Substitutions in an antibody Fv against a mobile element protein

The binder covers a largely loop-built surface of a mobile element protein from Candidatus Enterovibrio escacola, where aromatic, aliphatic and cysteine side chains lie alongside charged ones. All structures and outcomes here are computed, and none has been measured.

Target sequence: MTNILNWPDYNVSQVHESEYDYQVYAELKCPPSFCIHCYTSDLVGFGKRTEILMDIPMHGKRVGIHLNRKRFKCQSCNKTFYELVSRKDEKRRMTKRLIEYIERES

Starting binder: VH: QVQLVETGGGLVQPGGSLRLSCEASEISFSDYPMTWVRQAPGKGLEWVSLINFLGKSELSDSLKGRFTVSRDNSKNTMNLEMNSLRAGDTAVYYCARLPPGEELVIDVWGQGTTVTVSS VL: AIQLTQSPSSLSASVGDRVTITCQATHDTYLGANWYQQKPGKAPKLLIYDSSTLHTGVPSRFSGSGFGTTFTFTISSLQPEDIATYFCHQIYSPEQIFGPGTKVEIK

Predicted complex (target, then binder):
């Protein structure tokens, strides 16, 4: 499937196009290799959530990205965490490339 | 405000031993993974060891069997025991803290302590 | 194992110049990269984490970007106090992986 995001680290499962927007559904290809709290590798799946991010418009339409973020539990320290999304801004529901685009135009 | 201070560096002969200590003050220690990173004169940064808040430790492959890392959370200290020292171990040794959670970065570096291995 | 390279290994530029350093990873960890400044005789200092986020108190002339295996660090207008060596870094547990550094000097 062509990755409309051009994010080789993500699988795109659906693209829904309407008159004014694209809604893209994606998830990270590989699970995390270590616990972000204690740095061990003994992880199990522990739920998920969908996070919606704004991205740079395409073909004159707005782009919303529905990220299926998996949650993991560390069996060594019992803490949980969601997959990290290095492509999103830490403070805003926007991709980093959208933030950079906005700041360049200001 | 010094948050991490390394001590125990000095001049040592090849084959000798040293114990480095890192003491934290005015910052959280007990819930944090901690790391040792060294820098030979004029060279880049090289990872030495990591010890997580549960006390599980890992060392760089080339240093296993010669170095040991430990921590004492009640004293806010981390130690590096160095044995069978070689000229190639000459470096500034930094202790450093990794924040909990999603940042995946070294947020606090110590001042460094110098280890010189020479005849 | 993951290795980081940096380009260039050194550079010399004038005050006010735009300076760009590239960090290349051998493998995609799906994580961002961090950037540190080290002045002679001093410990490294965090400038940027997660590829593009400025650490508190870092001047806005510093910036970063990138994803996957290629990361870029930029000083938009070089100042005399920016003379230092700059390192990229990624965590690939338990290892702290550093680039070899880029030495920045004033012409």
């Amino acid at each position: 499937m062509t990755n409309i995001l051009n994010w080789p680290d993500y699988n795109v499962s659906q693209v829904h196009e309407s008159e004014y927007d694209y809604q893209v559904y994606a998830e990270l290809k590989c699970p995390p290799s270590f616990c972000i709290h204690c740095y061990t590798s003994d992880l199990v799946g522990f739920g998920k959530r969908t996070e919606i991010l704004m991205d740079i418009p395409m073909h004159g339409k707005r782009v919303g990205i529905h990220l299926n973020r998996k949650r993991f539990k560390c069996q060594s320290c019992n803490k949980t965490f969601y997959e990290l999304v290095s492509r999103k801004d830490e403070k805003r529901r926007m991709t980093k490339r959208l933030i950079e685009y906005i700041e360049r135009e200001s | 405000q010094v948050q991490l201070v390394e001590t125990g560096g000095g001049l040592v002969q090849p084959g000798g031993s040293l114990r480095l200590s890192c003491e934290a003050s005015e910052i959280s220690f007990s819930d944090y993974p901690m790391t040792w990173v060294r820098q030979a004169p004029g060279k880049g940064l090289e990872w030495v060891s990591l010890i997580n808040f549960l006390g599980k430790s890992e060392l760089s492959d080339s240093l296993k069997g010669r170095f040991t890392v430990s921590r004492d959370n009640s004293k806010n200290t981390m130690n590096l025991e160095m044995n069978s020292l070689r000229a190639g171990d000459t470096a500034v040794y930094y202790c450093a803290r990794l924040p909990p959670g999603e940042e995946l970065v070294i947020d606090v570096w110590g001042q460094g302590t110098t280890v010189t291995v020479s005849s | 194992a993951i290795q980081l390279t940096q380009s260039p290994s050194s550079l010399s530029a004038s005050v006010g110049d735009r300076v760009t350093i590239t960090c290349q990873a051998t493998h995609d960890t799906y994580l961002g990269a961090n950037w540190y400044q080290q002045k002679p005789g001093k410990a490294p200092k965090l400038l940027i984490y997660d590829s593009s986020t400025l650490h508190t108190g870092v001047p806005s002339r510093f910036s970063g970007s990138g994803f996957g295996t290629t990361f870029t660090f930029t000083i938009s207008s070089l100042q005399p106090e920016d003379i230092a060596t700059y390192f990229c870094h990624q965590i690939y547990s338990p290892e702290q992986i550093f680039g070899p550094g880029t030495k920045v000097e004033i012409k």

Binder residues are marked heavy or light and numbered sequentially along each chain. The parent sequence is the best design so far.

1. Q: Heavy K56 grazes target T40, while light S93 in CDR-L3 lies against target F34 and Y39 and hydrogen-bonds to the latter's backbone. How do heavy K56→R and light S93→D alter recognition of the target? A: Predicted recognition worsens greatly, and the parent stays. No reliable pose emerges. Burying a carboxylate against aromatic rings may be costly, but either substitution could be responsible.

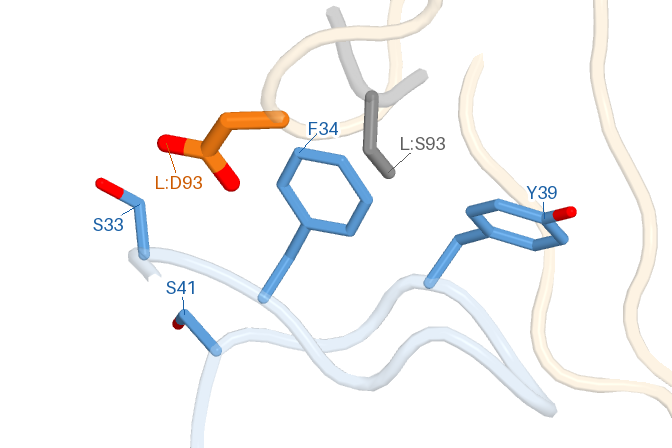
Light S93→D near target F34 and Y39, with the old side chain gray, the new one orange and target residues blue. Each close-up shows one of several predicted models, with close polar atoms joined by dashes; the description keeps to bonds found in a majority of the models.

2. Q: Light Y30 in CDR-L1 touches target D9, L28 and C30, whereas light T53 has no lasting contact. Will light Y30→N and T53→D let the binder engage more strongly? A: No, about as strongly in the prediction, so neither is kept. Light N30 retains only target L28, while light D53 brushes target K96 and light S52 hydrogen-bonds to it. Gains and losses may cancel.

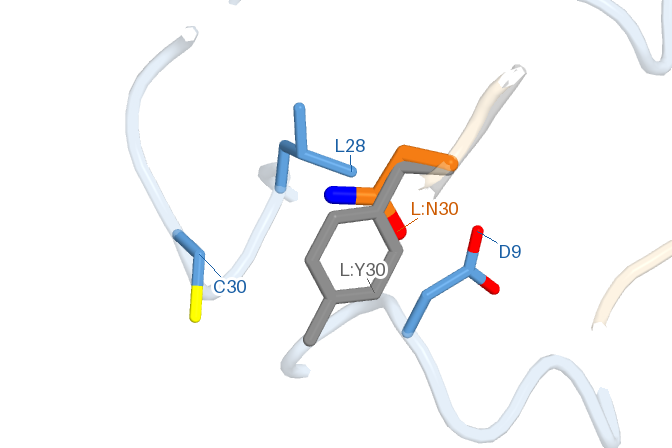
Light Y30→N with target D9, L28 and C30.

3. Q: Light L31 in CDR-L1 and light I91 in CDR-L3 both meet target F34, and the isoleucine also reaches target Y39. Do light L31→F and I91→Y weaken or strengthen the association? A: They sharply weaken the modelled association and are dropped. The binder has no dependable placement, perhaps because two added rings overcrowd this patch.

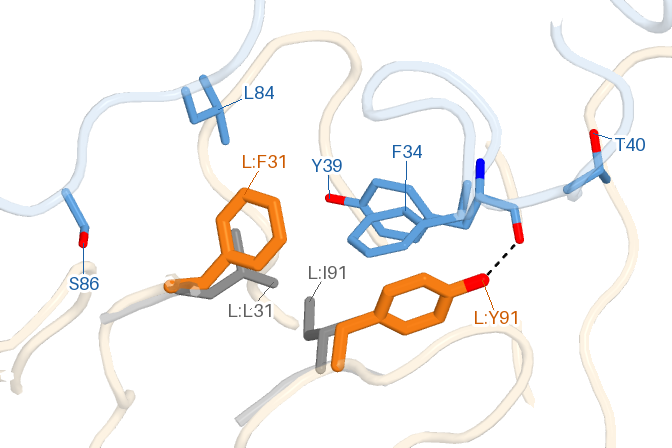
Light I91→Y and L31→F with target F34, Y39 and L84.

4. Q: Light G32 skims target S86, and light D50 in CDR-L2 holds target K96 by a salt bridge and a backbone hydrogen bond. Do light G32→S and D50→Q raise, lower or preserve binding? A: They preserve predicted binding, and the parent stands. Light S32 grazes target S86 and K96. Light Q50 keeps the backbone bond and touches target E90, while light I91 leaves target F34. The salt bridge appears dispensable.

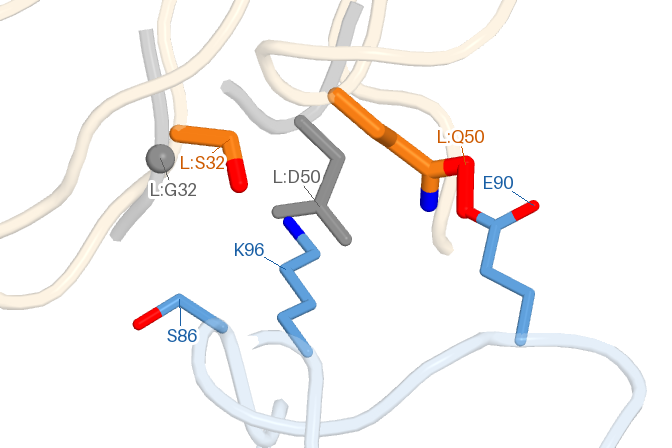
Light D50→Q and G32→S with target S86, E90 and K96.

5. Q: Heavy L54 in CDR-H2 rests on target C77, and light Y30 on target D9, L28 and C30. With heavy L54→A and light Y30→H, does the design bind less well than the parent sequence? A: Yes, it is predicted to bind less well and is set aside. Heavy A54 loses contact and light H30 keeps only target D9, though heavy E102 gains target I36. Lost nonpolar packing at either site could explain the decline.

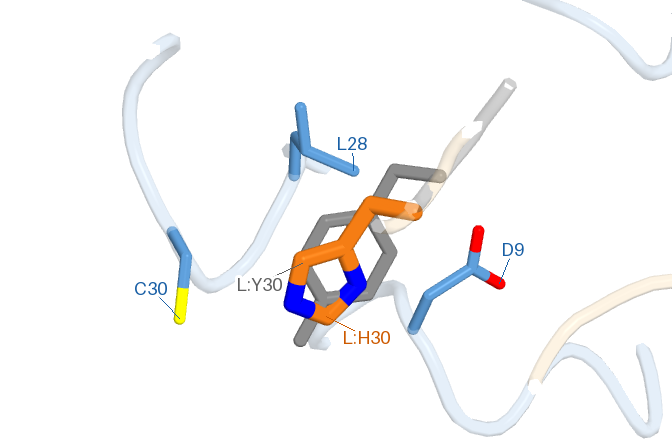
Light Y30→H with target D9, L28 and C30.

6. Q: Heavy L50 in CDR-H2 sits against target Y39, and light G32 in CDR-L1 just reaches target S86. Is it true that heavy L50→I and light G32→E would leave binding unaffected? A: No, computed binding drops steeply, and both are discarded. No trustworthy complex forms. Glutamate may not fit where serine did, or isoleucine's branching near the backbone may disturb packing against the tyrosine.

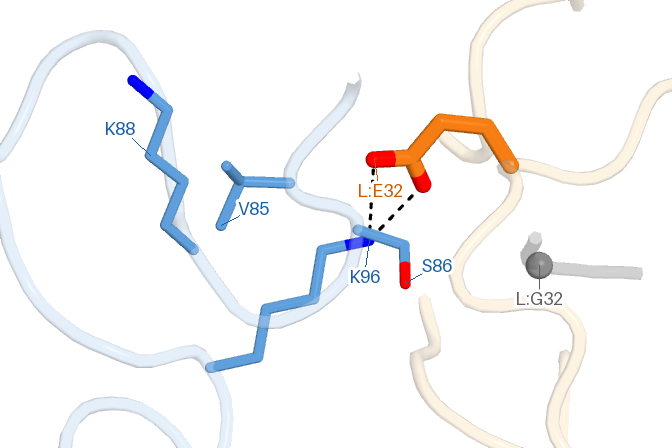
Light G32→E with target S86, K88 and K96.

7. Q: Heavy L98 in CDR-H3 contacts target Y39, and light D50 pairs with target K96. How do heavy L98→N and light D50→Q alter recognition? A: Modelled recognition is essentially unchanged, so the parent remains. Heavy N98 still meets target Y39, now joined by heavy L104, and light Q50 keeps its backbone bond. New hydrogen bonds from light S52 to target K96 and light Y92 to target S33 may offset the missing salt bridge.

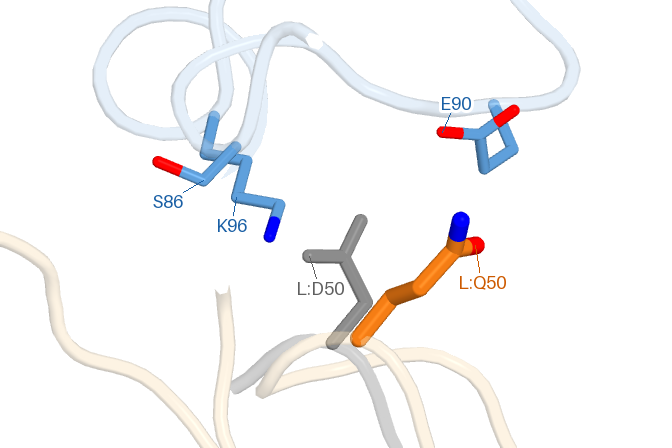
Light D50→Q with target S86, E90 and K96.

8. Q: Heavy F53 in CDR-H2 covers target C38 and C77. Will heavy F53→S let the binder engage more strongly? A: No, it is expected to engage less strongly, and phenylalanine stays. The serine makes no lasting contact, although light F67 picks up target P8. This lone substitution suggests that the cysteines favor a broad nonpolar partner over a small polar one.

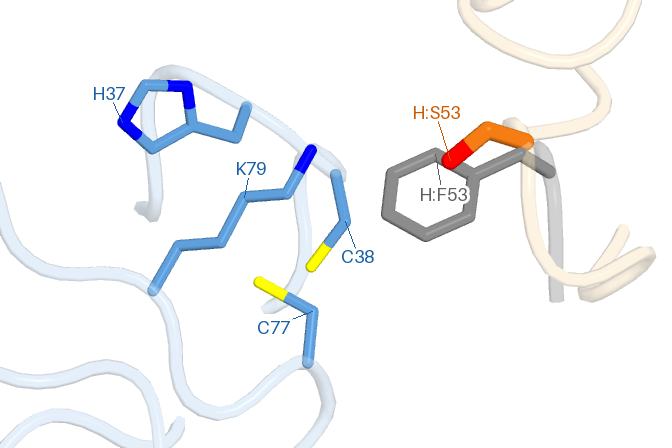
Heavy F53→S with target H37, C38 and C77.

9. Q: Heavy L98 leans on target Y39, while light T53 in CDR-L2 has no regular partner. Do heavy L98→I and light T53→S weaken or strengthen the association? A: They do neither in the prediction and are not retained. Heavy I98 keeps target Y39, light S53 stays free, and light I91 loses target F34. Heavy position 98 seems to accept several medium-sized side chains.

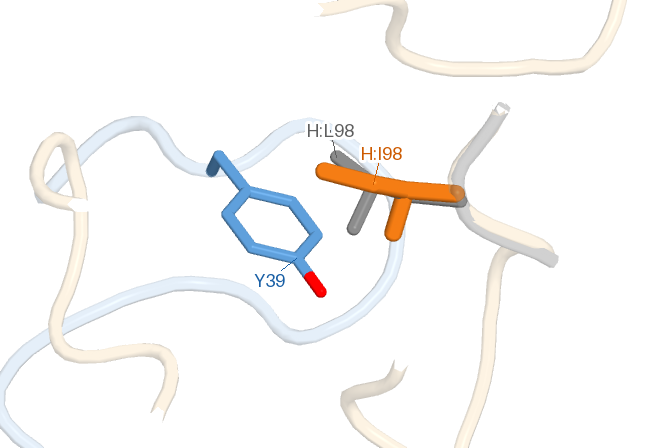
Heavy L98→I with target Y39.

10. Q: Light D28 in CDR-L1 lies near target D9, another negative charge, and light Y92 in CDR-L3 brushes target S33 and F34. Do light D28→T and Y92→E raise, lower or preserve binding? A: They raise predicted binding, and both enter the parent sequence. Neither new residue makes a steady contact. Relief of charge repulsion is plausible, but its effect cannot be separated from that of replacing the tyrosine.

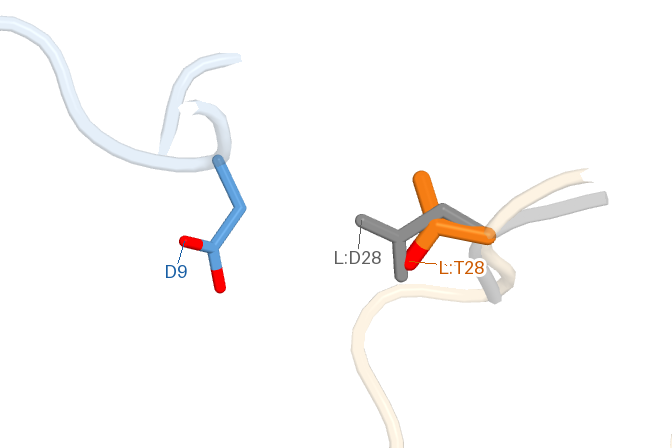
Light D28→T with target D9.

11. Q: Heavy G101 in CDR-H3 hydrogen-bonds to target I36, backbone to backbone, and light I91 contacts target F34 and Y39. With heavy G101→W and light I91→Y, does the design bind less well than its parent? A: Yes, far less well by prediction, and it is abandoned. Its pose is uncertain. Both designs containing light Y91 fare badly, suggesting crowding, though the tryptophan could also distort its loop.

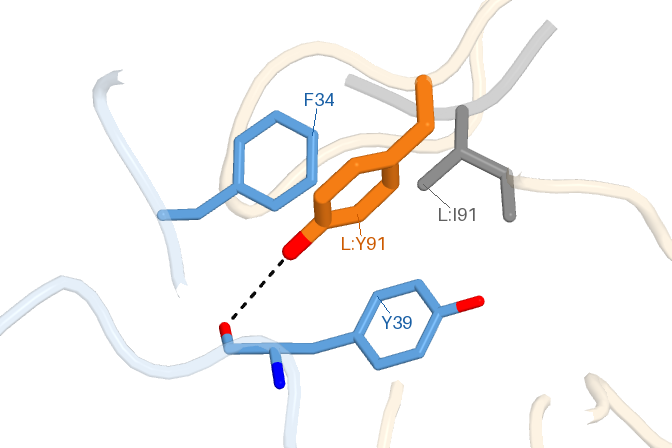
Light I91→Y with target F34 and Y39.

12. Q: Light S52 in CDR-L2 grazes target K96, and light I91 lies against target F34 and Y39. Is it true that light S52→T and I91→P would leave binding unaffected? A: No, computed binding rises, and both carry forward. Light T52 hydrogen-bonds to target K96, while light P91 only skims target F34. Light T28 gains target D9, light Y30 trades target D9 and C30 for P32 and L84, and light L31 leaves target L84. The new bond may help, as may proline's stiffening of CDR-L3.

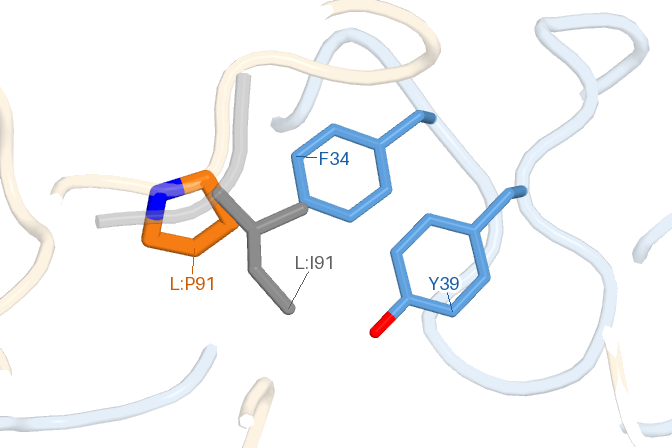
Light I91→P with target F34 and Y39.

13. Q: Heavy G101 still shares its backbone hydrogen bond with target I36. How does heavy G101→Y alter recognition? A: Predicted recognition worsens, so glycine stays. The bond disappears and the tyrosine hardly reaches target I36, although heavy P100, E102 and L104 gain contacts with target H37, I36 and Y39, respectively. Having no side chain probably lets glycine bring the backbones together.

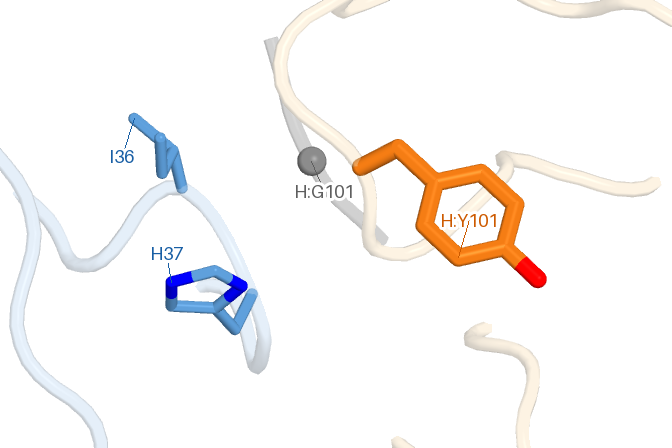
Heavy G101→Y with target I36 and H37.

14. Q: Light T28 now rests on target P8 and D9, and light T29 brushes target D9. Will light T28→D and T29→W let the binder engage more strongly? A: No, about as strongly as modelled, and the parent holds. Light D28 keeps target P8, light W29 grazes target D9 and S33, and light L31 replaces light Y30 on target L84. Any penalty for restoring aspartate seems small or compensated here, which cautions against crediting design 10 to charge alone.

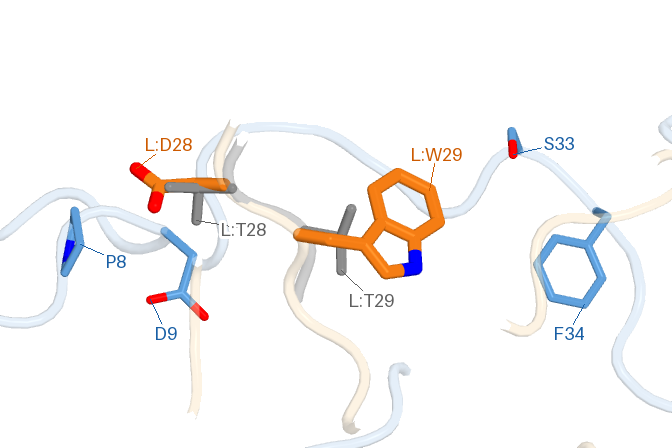
Light T28→D and T29→W with target P8, D9 and S33.

15. Q: Light T28 meets target P8 and D9, and light Y30 spans target L28, P32 and L84. Do light T28→F and Y30→F weaken or strengthen the association? A: They greatly weaken the predicted association and are rejected. The phenylalanines keep all those partners except target P32, so the contacts do not explain so large a loss.

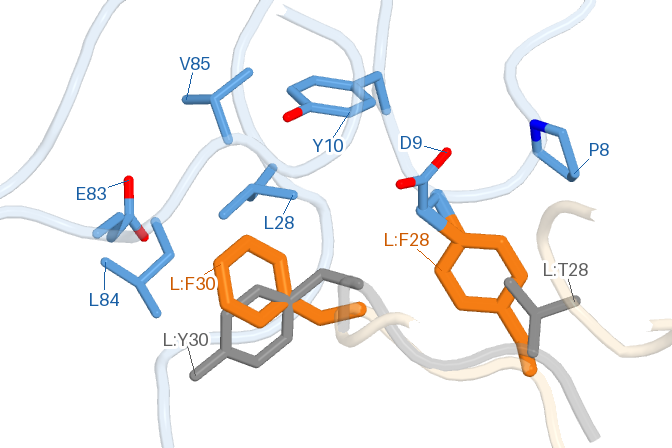
Light Y30→F and T28→F with target P8, D9, L28 and L84.

16. Q: Light P94 in CDR-L3 has no persistent target contact. Does light P94→V raise, lower or preserve binding? A: It raises computed binding and is kept. Valine settles against target F34 and Y39, while light S93 loses its contact with the first and its hydrogen bond to the second. Light L31 takes target L84 from light Y30. Nonpolar packing on the two rings probably outweighs the lost bond.

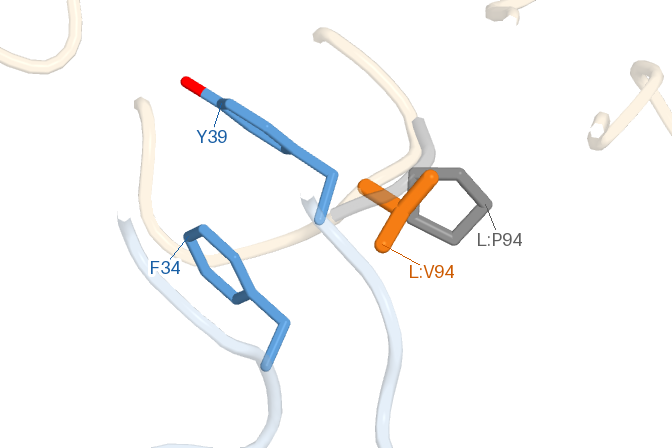
Light P94→V with target F34 and Y39.

Design 16 is the best overall, carrying light D28→T, S52→T, I91→P, Y92→E and P94→V. It is predicted to bind far better than the start, with a confidently modelled interface.

Final binder: VH: QVQLVETGGGLVQPGGSLRLSCEASEISFSDYPMTWVRQAPGKGLEWVSLINFLGKSELSDSLKGRFTVSRDNSKNTMNLEMNSLRAGDTAVYYCARLPPGEELVIDVWGQGTTVTVSS VL: AIQLTQSPSSLSASVGDRVTITCQATHTTYLGANWYQQKPGKAPKLLIYDSTTLHTGVPSRFSGSGFGTTFTFTISSLQPEDIATYFCHQPESVEQIFGPGTKVEIK

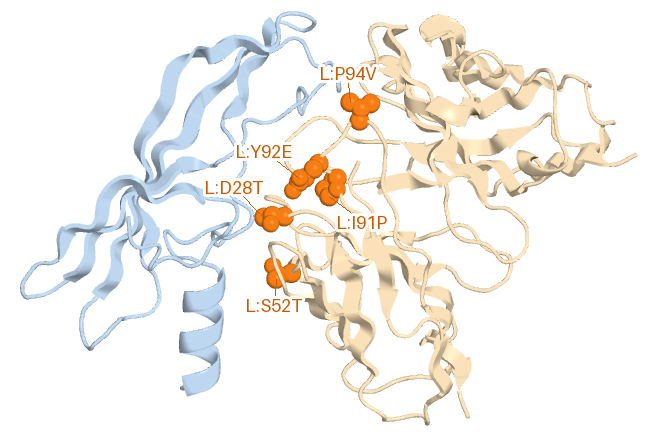
The final complex, with the target pale blue, the binder pale orange and side chains that differ from the start as orange spheres.

What does this target want from a binder? The predictions favor nonpolar cover for target F34, I36 and Y39, shared among heavy P33, L50, L98 and L104 and light V94, and for target C38 and C77, supplied by heavy F53 with L54 beside it. Single substitutions best support a ring at heavy 53, glycine at heavy 101 and valine at light 94. Hydrogen bonds from heavy N52 to target C38 and from light D50 and T52 to target K96 border this packing, though the salt bridge seems optional.

The predictions also favor light T28 with E92, and light T52 with P91, each as a pair. They disfavor serine at heavy 53 and bulky rings at heavy 101. With less certainty, because these came in pairs, they warn against rings at light 28, 31 and 91 and acidic side chains at light 32 and 93.